# Fitting an antibody to a helix-turn-helix protein

A surface that mixes charged, polar and oily side chains poses a problem of compensation. Covering its hydrocarbon is generally favorable, but any polar group buried along the way loses water and needs a new partner. The target here, a helix-turn-helix domain-containing protein from Alphaproteobacteria, presents such a mixture across its helices and loops. The binder is an antibody Fv.

Target sequence: MTIREIFARNLRRLRHSRRLSQEKLAHLAGIDRTYVSSLERSVYSPTIDMVATLATILEVSPEDLLRADLAVAAPGETTREELFPS

Starting design: VH: QVQLVQSGGEVKKPGASVKVSCKASGYTFTDYKLSWVRQAPGQGLEWMGWIFPDNGITNYEQKFQGRVTMTTDTSTGTAYMELRSLTSDDTAVYYCARGSKFRGGVAATKGLEVWGQGTTVTVSS VL: DIQLTQSPDSLAVSLGERATINCKSSQSVLLSFLGKNLLAWYQQKPGQPPKLLIYWASTRESGVPDRFSGSGSGTDFTLTISSLQAEDVAVYYCQQSLVYPITFGGGTKVDIK

Predicted starting complex, target first:
């Protein structure tokens, strides 16, 4: 996966875990919902400042948005398919 | 010693504004979000919003959006909360409280670990 | 918004006995990304700011006595004081931080019987 694809995946997963719509995330970040959608579809590369802004809202550090190995610890979690077990 | 020391109590008339300060010490001010929480007399706790001093990003509860401004002065380690267009419903104790630290690795919200002593704001005719 | 309902509104417990406080959320407070329930408990004595006791539903904050414990998951949470002491007389609040706005329960007043 490219770094842009990693970022897009992490952004989407973190947003869903906080139950934020793309619209609400965009509002808090001071950007257009369409730009959030484009980031989550790997269409655009975010600036470093945008990574920091999104991380702040999502309650993570900026490096978490860029980690390929960003995993969720949950009962029985071990693989990428089990990152969000239920 | 980590502490948050707030400005003194204030009496205001309806329509005025109030600006409460919160001086932080004993920790790296820019590493933590600061929340403002208020408590009306005999009532529970109401979250107003937070500010992250590192980048100035704020998140306000909707009922305060447009009336509240949260700011920081990182050179003095001081946070400010200004509430405008006061009514008697704004009579409360206002607290600043330190949230979770953001560092490398996964962060998760733990709660409001350190609280200021509170600032009583009374709005009366 | 996630609403938190505490019960009972107040209770009186004899010294050394167990006090149990419930908090029910209108939606799950589980942060699935980390497998943590983002629910905290606070103690507030008269004239004092709240004090954090428990976070992530069951993790005790540093310096909090072992008689305080939290349990539960999803939408149903409990704060237990296993052996009530005189200094535990306070109002207790639960708080969720999963979904903005951050919300608190209405509080439970604990007194000595």
């Amino acid at each position: 996966m490219t770094i842009r694809e990693i970022f897009a995946r992490n952004l989407r997963r973190l947003r869903h875990s906080r139950r934020l719509s793309q619209e609400k995330l965009a509002h808090l970040a001071g950007i257009d919902r369409t730009y959030v959608s484009s980031l989550e579809r790997s269409v655009y590369s975010p600036t470093i400042d945008m990574v920091a802004t999104l991380a702040t809202i999502l309650e993570v550090s900026p490096e978490d948005l860029l980690r390929a190995d960003l995993a969720v610890a949950a009962p029985g979690e071990t693989t990428r398919e089990e990152l969000f077990p239920s | 010693q980590v502490q948050l020391v707030q400005s003194g109590g204030e009496v205001k008339k309806p329509g005025a504004s109030v600006k409460v300060s919160c001086k932080a010490s004993g920790y790296t001010f820019t590493d933590y979000k600061l929340s403002w929480v208020r408590q009306a007399p005999g009532q529970g706790l109401e979250w107003m919003g937070w500010i992250f001093p590192d980048n100035g990003i704020t998140n306000y509860e909707q009922k305060f959006q447009g009336r509240v401004t949260m700011t920081t002065d990182t050179s003095t380690g001081t946070a400010y909360m200004e509430l405008r267009s006061l009514t008697s419903d704004d009579t409360a104790v206002y607290y600043c409280a330190r949230g979770s630290k953001f560092r490398g690795g996964v962060a998760a919200t733990k709660g409001l670990e350190v609280w200021g002593q509170g600032t009583t704001v009374t709005v009366s005719s | 918004d996630i609403q938190l309902t505490q019960s009972p509104d107040s209770l009186a417990v004899s010294l050394g006995e167990r006090a149990t406080i419930n908090c029910k959320s209108s939606q799950s407070v589980l942060l699935s990304f980390l497998g943590k329930n983002l629910l905290a408990w606070y103690q507030q004595k008269p004239g004092q700011p709240p004090k954090l006791l428990i976070y992530w539903a069951s993790t005790r904050e540093s310096g909090v006595p072992d008689r305080f414990s939290g349990s539960g998951s999803g939408t149903d949470f409990t704060l237990t004081i296993s052996s009530l002491q005189a200094e535990d007389v306070a109002v207790y609040y639960c708080q969720q931080s999963l979904v903005y706005p951050i919300t608190f329960g209405g509080g439970t007043k604990v007194d000595i019987k």

All structures are models, and each verdict on whether binding rises, falls or holds comes from computation, not measurement. Numbering runs sequentially along each chain instead of following an antibody scheme. Binder residues are labelled heavy or light, and each variant is built from, and compared with, the best design so far.

At the start, the heavy chain gathers around target Thr56, while the light chain covers target Leu14, Ser17 and Leu70 and hydrogen-bonds to Arg18 and Arg19. The two chains meet at target Glu59.

## CDR-L3 and CDR-H3

With light Ile102Tyr, predicted binding is much stronger. The isoleucine in CDR-L3 has no lasting contact with the target, whereas the tyrosine hydrogen-bonds to target Glu59. Its longer side chain ends in a hydroxyl, which probably supplies a donor that the partly buried carboxylate needs. This variant becomes the best design so far.

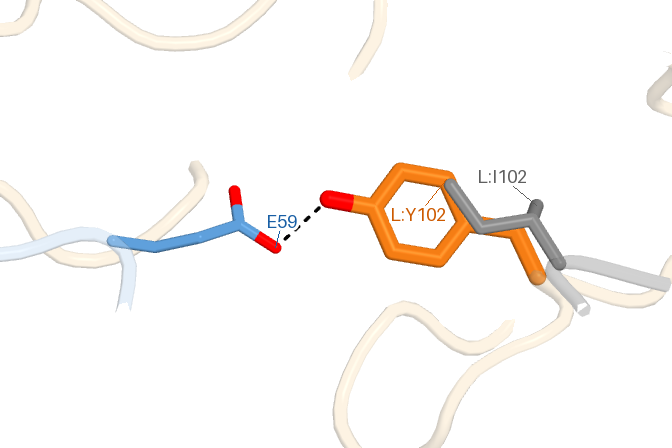
Light Ile102Tyr beside target Glu59, with the old side chain in gray, the new one in orange and the target's residue in blue. Only one of the repeated predictions is pictured each time, with dashes for its possible hydrogen bonds; a bond that most other predictions lack is treated as absent in the text.

Heavy Phe102Tyr and heavy Ala108Lys together leave predicted binding about the same. The tyrosine keeps the phenylalanine's contacts with target Ala55, Thr56 and Pro62 and adds a hydrogen bond to the backbone of Ala52. The alanine only grazes target Glu59, and the lysine finds no regular partner. The new bond may merely repay the cost of taking a hydroxyl out of water. Neither CDR-H3 replacement is kept.

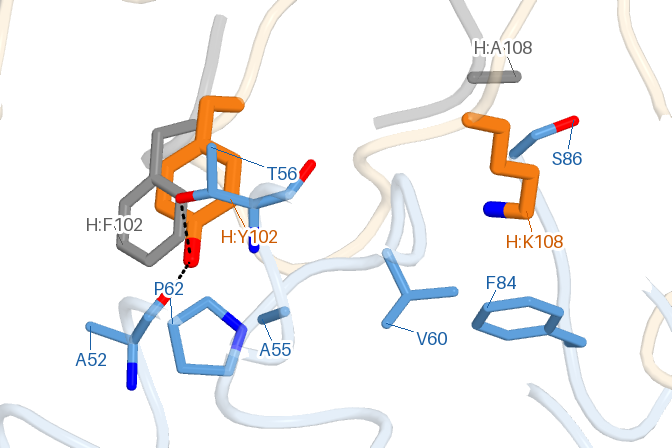
Heavy Phe102Tyr and Ala108Lys, with target residues including Ala52, Ala55, Thr56 and Pro62.

Light Tyr100Gly underperforms in silico. This CDR-L3 tyrosine rests against target Glu59 and hydrogen-bonds both to it and to the backbone of Ile57. Glycine does none of this, and new contacts from CDR-L1 to target Ser17 and Arg18 do not compensate. Removing the side chain altogether may both leave a gap and loosen the loop, and the tyrosine stays.

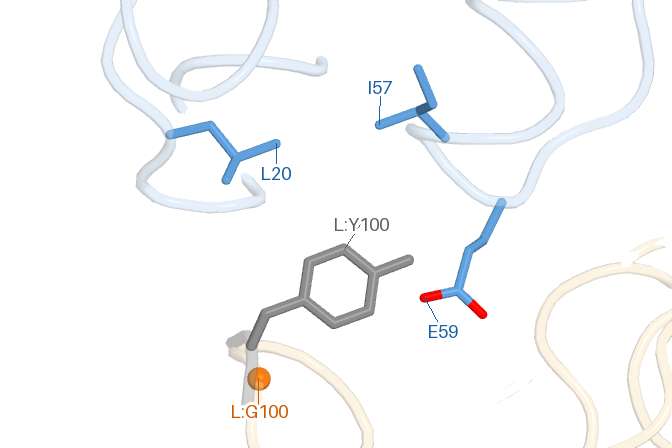
Light Tyr100Gly near target Leu20, Ile57 and Glu59.

## CDR-H2 and the neighboring loops

The predicted effect of heavy Ile57Asn with light Phe33Ile is negative. In CDR-H2, asparagine trades the isoleucine's packing against target Thr53 and Thr56 for a hydrogen bond to the backbone of Leu28. In CDR-L1, the smaller isoleucine keeps target Leu14 and Leu70 and reaches Arg13, but gives up Val60 and Val72. Heavy Phe102 and light Tyr100 also lose some packing. Reduced nonpolar coverage is a plausible cause, though either replacement could be responsible, and both are dropped.

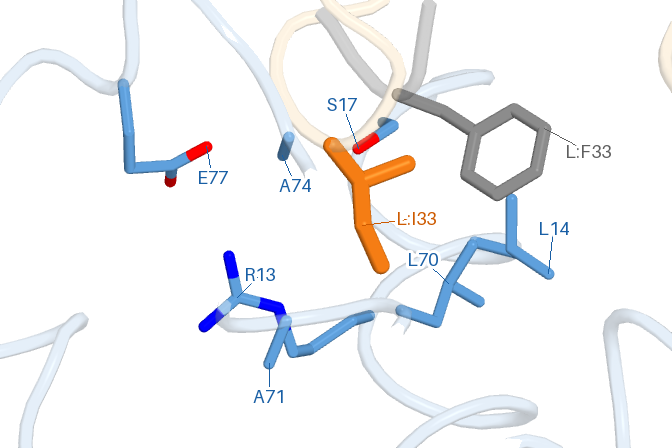
Light Phe33Ile among target residues including Arg13, Leu14, Ser17 and Leu70.

Heavy Phe52Gln makes little difference to predicted binding. Glutamine lies against target Thr56 as the phenylalanine does, although heavy Phe102 loses touch with target Ala55. This CDR-H2 contact apparently does not require an aromatic ring. With nothing gained, the replacement is set aside.

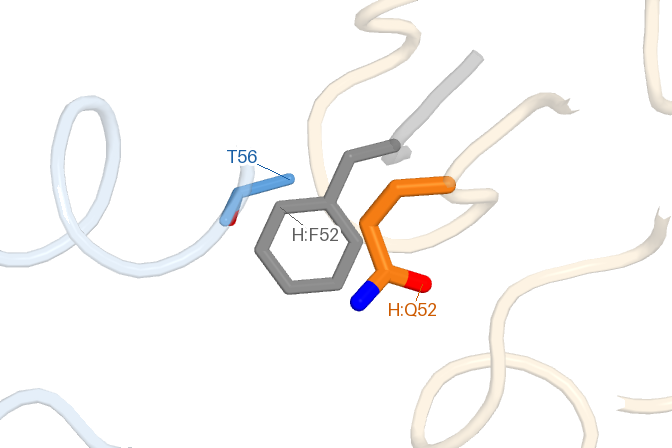
Heavy Phe52Gln next to target Thr56.

Heavy Ser100Asp is likewise neutral in silico. Neither side chain engages the target consistently from this CDR-H3 position, so the added charge probably stays far enough from target Glu59 to be tolerated. The serine is retained.

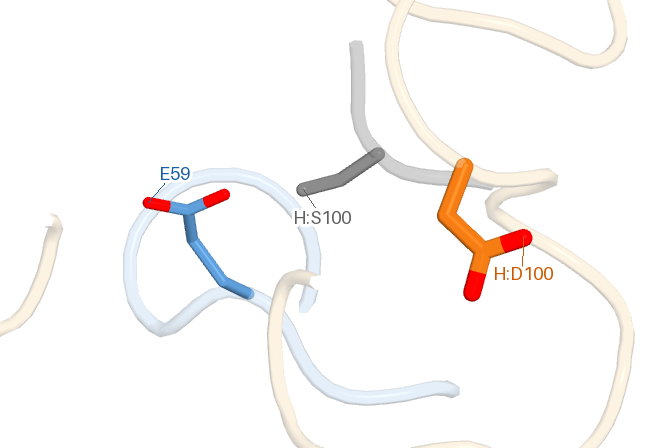
Heavy Ser100Asp, shown with target Glu59.

## CDR-H1 and the light-chain flank

The variant combining heavy Lys33Tyr and light Ser32Glu is expected to be a stronger binder. In CDR-H1, tyrosine preserves the lysine's packing against target Thr56 and its hydrogen bond to that residue's backbone. The salt bridge to target Glu59 gives way to contact with the ring, while heavy Trp50 gains a hydrogen bond to Glu59 and light Leu98 a backbone hydrogen bond to target Arg18.

In CDR-L1, the serine brushes target Ser17 and Val72, and the glutamate has no settled contact. The contacts therefore point toward the tyrosine, whose ring may cover the site at a lower desolvation cost than lysine, but the replacements are not tested separately. Both enter the best design so far.

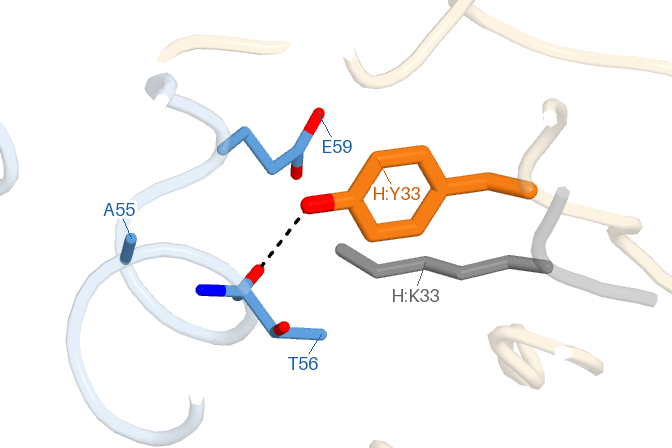
Heavy Lys33Tyr beside target Ala55, Thr56 and Glu59.

Predicted binding is essentially unchanged by light Trp56Arg. The CDR-L2 tryptophan only skims target Glu81, and arginine forms no persistent salt bridge despite its complementary charge. A flexible side chain at this edge may be just as well off in water. The replacement is not adopted.

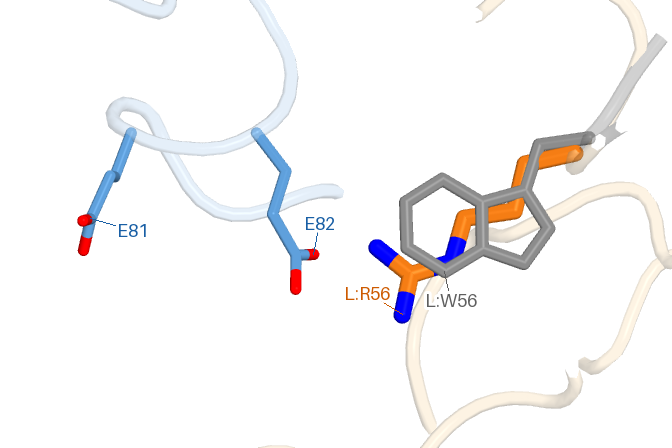
Light Trp56Arg near target Glu81 and Glu82.

Heavy Tyr33Asn paired with heavy Ala107His gives weaker predicted binding. Asparagine loses the tyrosine's hold on target Thr56 and Glu59, probably because it is too short. Histidine in CDR-H3, like the alanine, has only marginal contact with Glu59. Heavy Phe102 moves from target Ala55 and Pro62 to Glu59, and heavy Gly104 gains a backbone hydrogen bond to target Glu63. The lost tyrosine contacts are the likelier cause, and the pair is discarded.

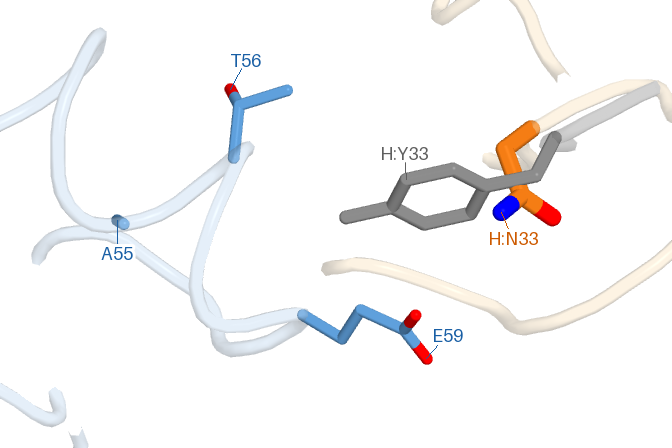
Heavy Tyr33Asn with target Ala55, Thr56 and Glu59.

Light Leu38Asn with light Tyr100Asp underperforms by a wide margin in silico. Both leucine and asparagine in CDR-L1 sit at the fringe of target Arg18. Aspartate loses the tyrosine's bonds to target Ile57 and Glu59 and only just reaches Lys24, while the backbone bond from light Leu98 to target Arg18 disappears. A carboxylate near Glu59 may add repulsion to these losses, although the asparagine could also contribute. Neither is carried forward.

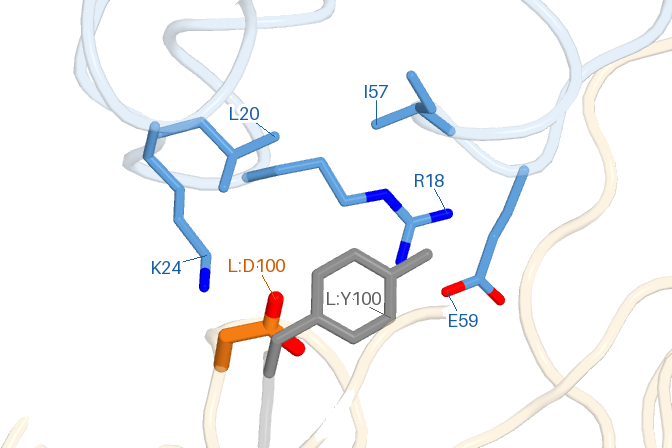
Light Tyr100Asp among target Arg18, Leu20, Lys24, Ile57 and Glu59.

## The heavy chain along the Thr56 helix

For heavy Phe102Val with light Trp56Asn, the predicted effect is negligible. Valine gives up target Ala55, Thr56 and Pro62, keeps Val60 and picks up Ser61. Asparagine loses the tryptophan's faint contact with target Glu81. A smaller hydrophobic side chain thus seems able to find an adequate alternative seat at heavy 102. The best design so far stands.

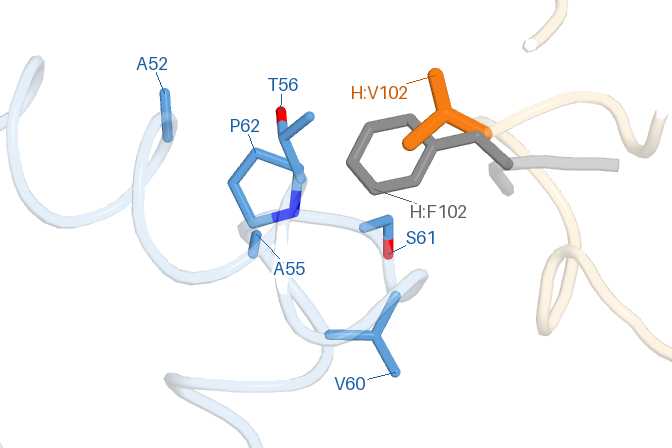
Heavy Phe102Val with target residues including Ala55, Thr56, Val60, Ser61 and Pro62.

Heavy Tyr33Asp with heavy Gly105Asn is expected to be a much weaker binder. The modelling yields no reliable arrangement of the complex, so the new contacts are unknown. Aspartate would remove the ring from target Thr56 and bring negative charge toward Glu59. The glycine, lightly in contact with target Ser61 and Arg80, may also permit a CDR-H3 shape that asparagine disturbs. Both replacements are abandoned.

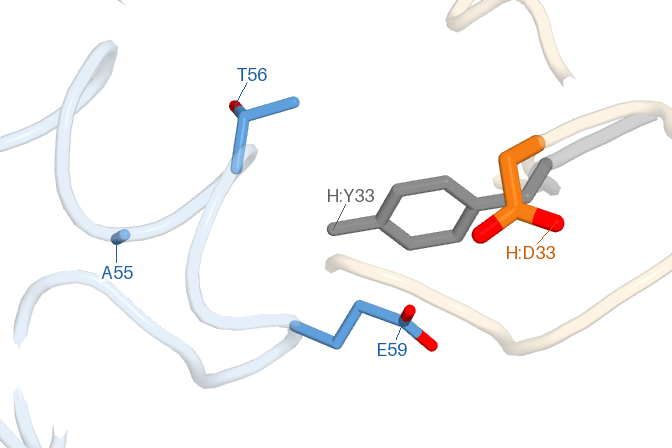
Heavy Tyr33Asp, overlaid on the earlier design's pose, with target Ala55, Thr56 and Glu59.

Predicted binding is far weaker with heavy Tyr33Gln and heavy Ile57His. Glutamine only brushes target Thr56 and Glu59 and lacks the tyrosine's hydrogen bond. Histidine contacts and hydrogen-bonds to target Thr53 but loses the isoleucine's contact with Thr56. The antibody settles differently, and heavy Phe102 again leaves target Ala55 and Pro62 for Glu59. Uncovering Thr56 from both positions may explain the drop, and the pair is not kept.

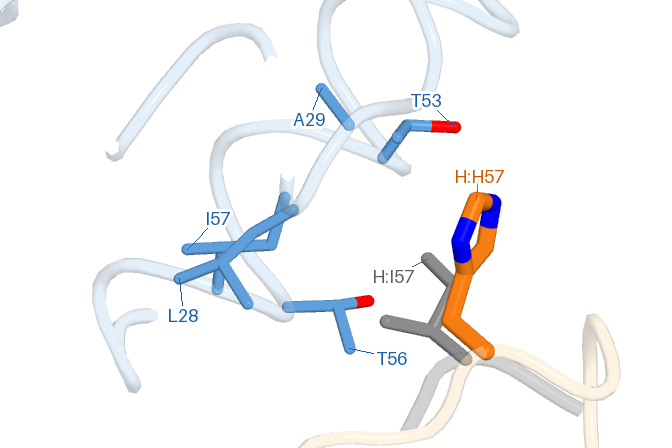
Heavy Ile57His near target residues including Leu28, Thr53 and Thr56.

## CDR-L1 and the edges of the site

Light Gly35Thr with light Tyr100Thr performs about the same in silico. Threonine in CDR-L1 adds a glancing contact with target Ala73, while threonine at light 100 loses the tyrosine's contacts with target Ile57 and Glu59. The contacts do not explain why this is tolerated. Threonine may support the loop better than glycine while avoiding aspartate's charge, or the other replacement may compensate. Neither is adopted.

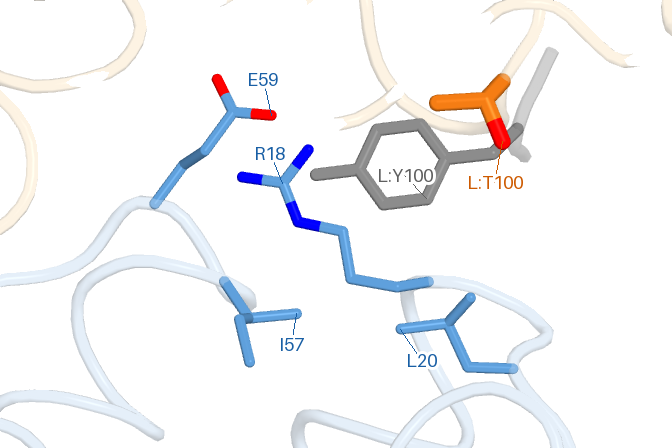
Light Tyr100Thr with target Arg18, Leu20, Ile57 and Glu59.

Heavy Val106Ser has no clear effect on predicted binding. The CDR-H3 valine leans against target Asp64 and Arg80, and serine lets go of both. Nonpolar contact with these charged, probably exposed side chains seems to be worth little. The valine remains.

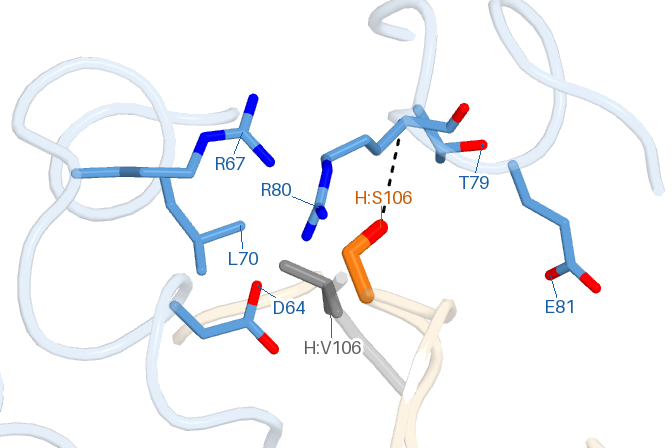
Heavy Val106Ser among target residues including Asp64, Arg67 and Arg80.

Light Leu31Tyr with light Leu34Ser outperforms the best design so far in silico. Tyrosine makes firm contact with target Ser17, which the leucine only grazes. At light 34, slight contact with target Thr78 and Thr79 becomes slight contact with Ala73 and Thr79. The binder repositions, and light Glu32 now rests against target Ser17 and Val72 and forms a backbone-to-backbone hydrogen bond with Ala73. A better-seated CDR-L1 probably accounts for the gain, which belongs to the pair, and both are kept.

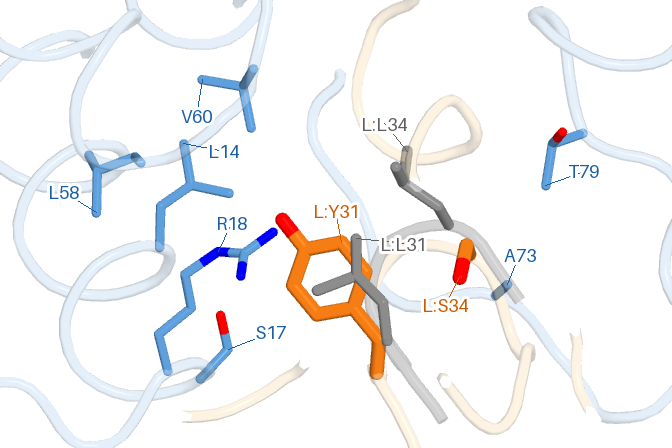
Light Leu31Tyr and Leu34Ser, with target residues including Ser17, Arg18, Ala73 and Thr79.

## What this target wants from a binder

The best design overall carries heavy Lys33Tyr and light Leu31Tyr, Ser32Glu, Leu34Ser and Ile102Tyr. Its predicted binding is much stronger than that of the starting design, and its interface is modelled with confidence.

Final design: VH: QVQLVQSGGEVKKPGASVKVSCKASGYTFTDYYLSWVRQAPGQGLEWMGWIFPDNGITNYEQKFQGRVTMTTDTSTGTAYMELRSLTSDDTAVYYCARGSKFRGGVAATKGLEVWGQGTTVTVSS VL: DIQLTQSPDSLAVSLGERATINCKSSQSVLYEFSGKNLLAWYQQKPGQPPKLLIYWASTRESGVPDRFSGSGSGTDFTLTISSLQAEDVAVYYCQQSLVYPYTFGGGTKVDIK

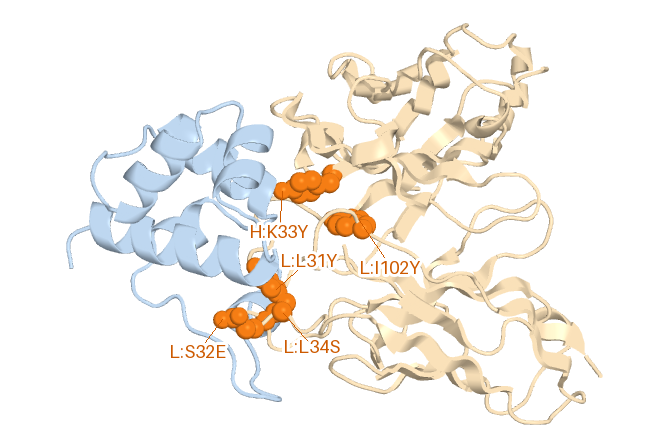
The final complex, with the target in pale blue, the binder in pale orange and side chains that differ from the start as orange spheres.

The predictions favor neutral hydrogen-bond donors around target Glu59. Tyrosine at light 102 is the only improvement traced to a single replacement, and heavy Trp50 and light Tyr100 bond to the same residue. Threonine passes at light 100 in one pairing, so that ring is not indispensable.

Around target Thr56, they favor tyrosine at heavy 33 and the nonpolar isoleucine at heavy 57, although all the evidence comes from paired replacements. In CDR-L1, they favor tyrosine at light 31 together with serine at light 34, with light Phe33 spread over target Leu14, Leu70 and Val72. Heavy 52, 100, 102 and 106 and light 56 tolerate the alternatives tried.

The predictions argue against glycine at light 100, smaller polar side chains at heavy 33 and, most sharply, variants with aspartate at either position. They also give little reason to trade established packing for a new hydrogen bond, or to add a charge that has no steady partner.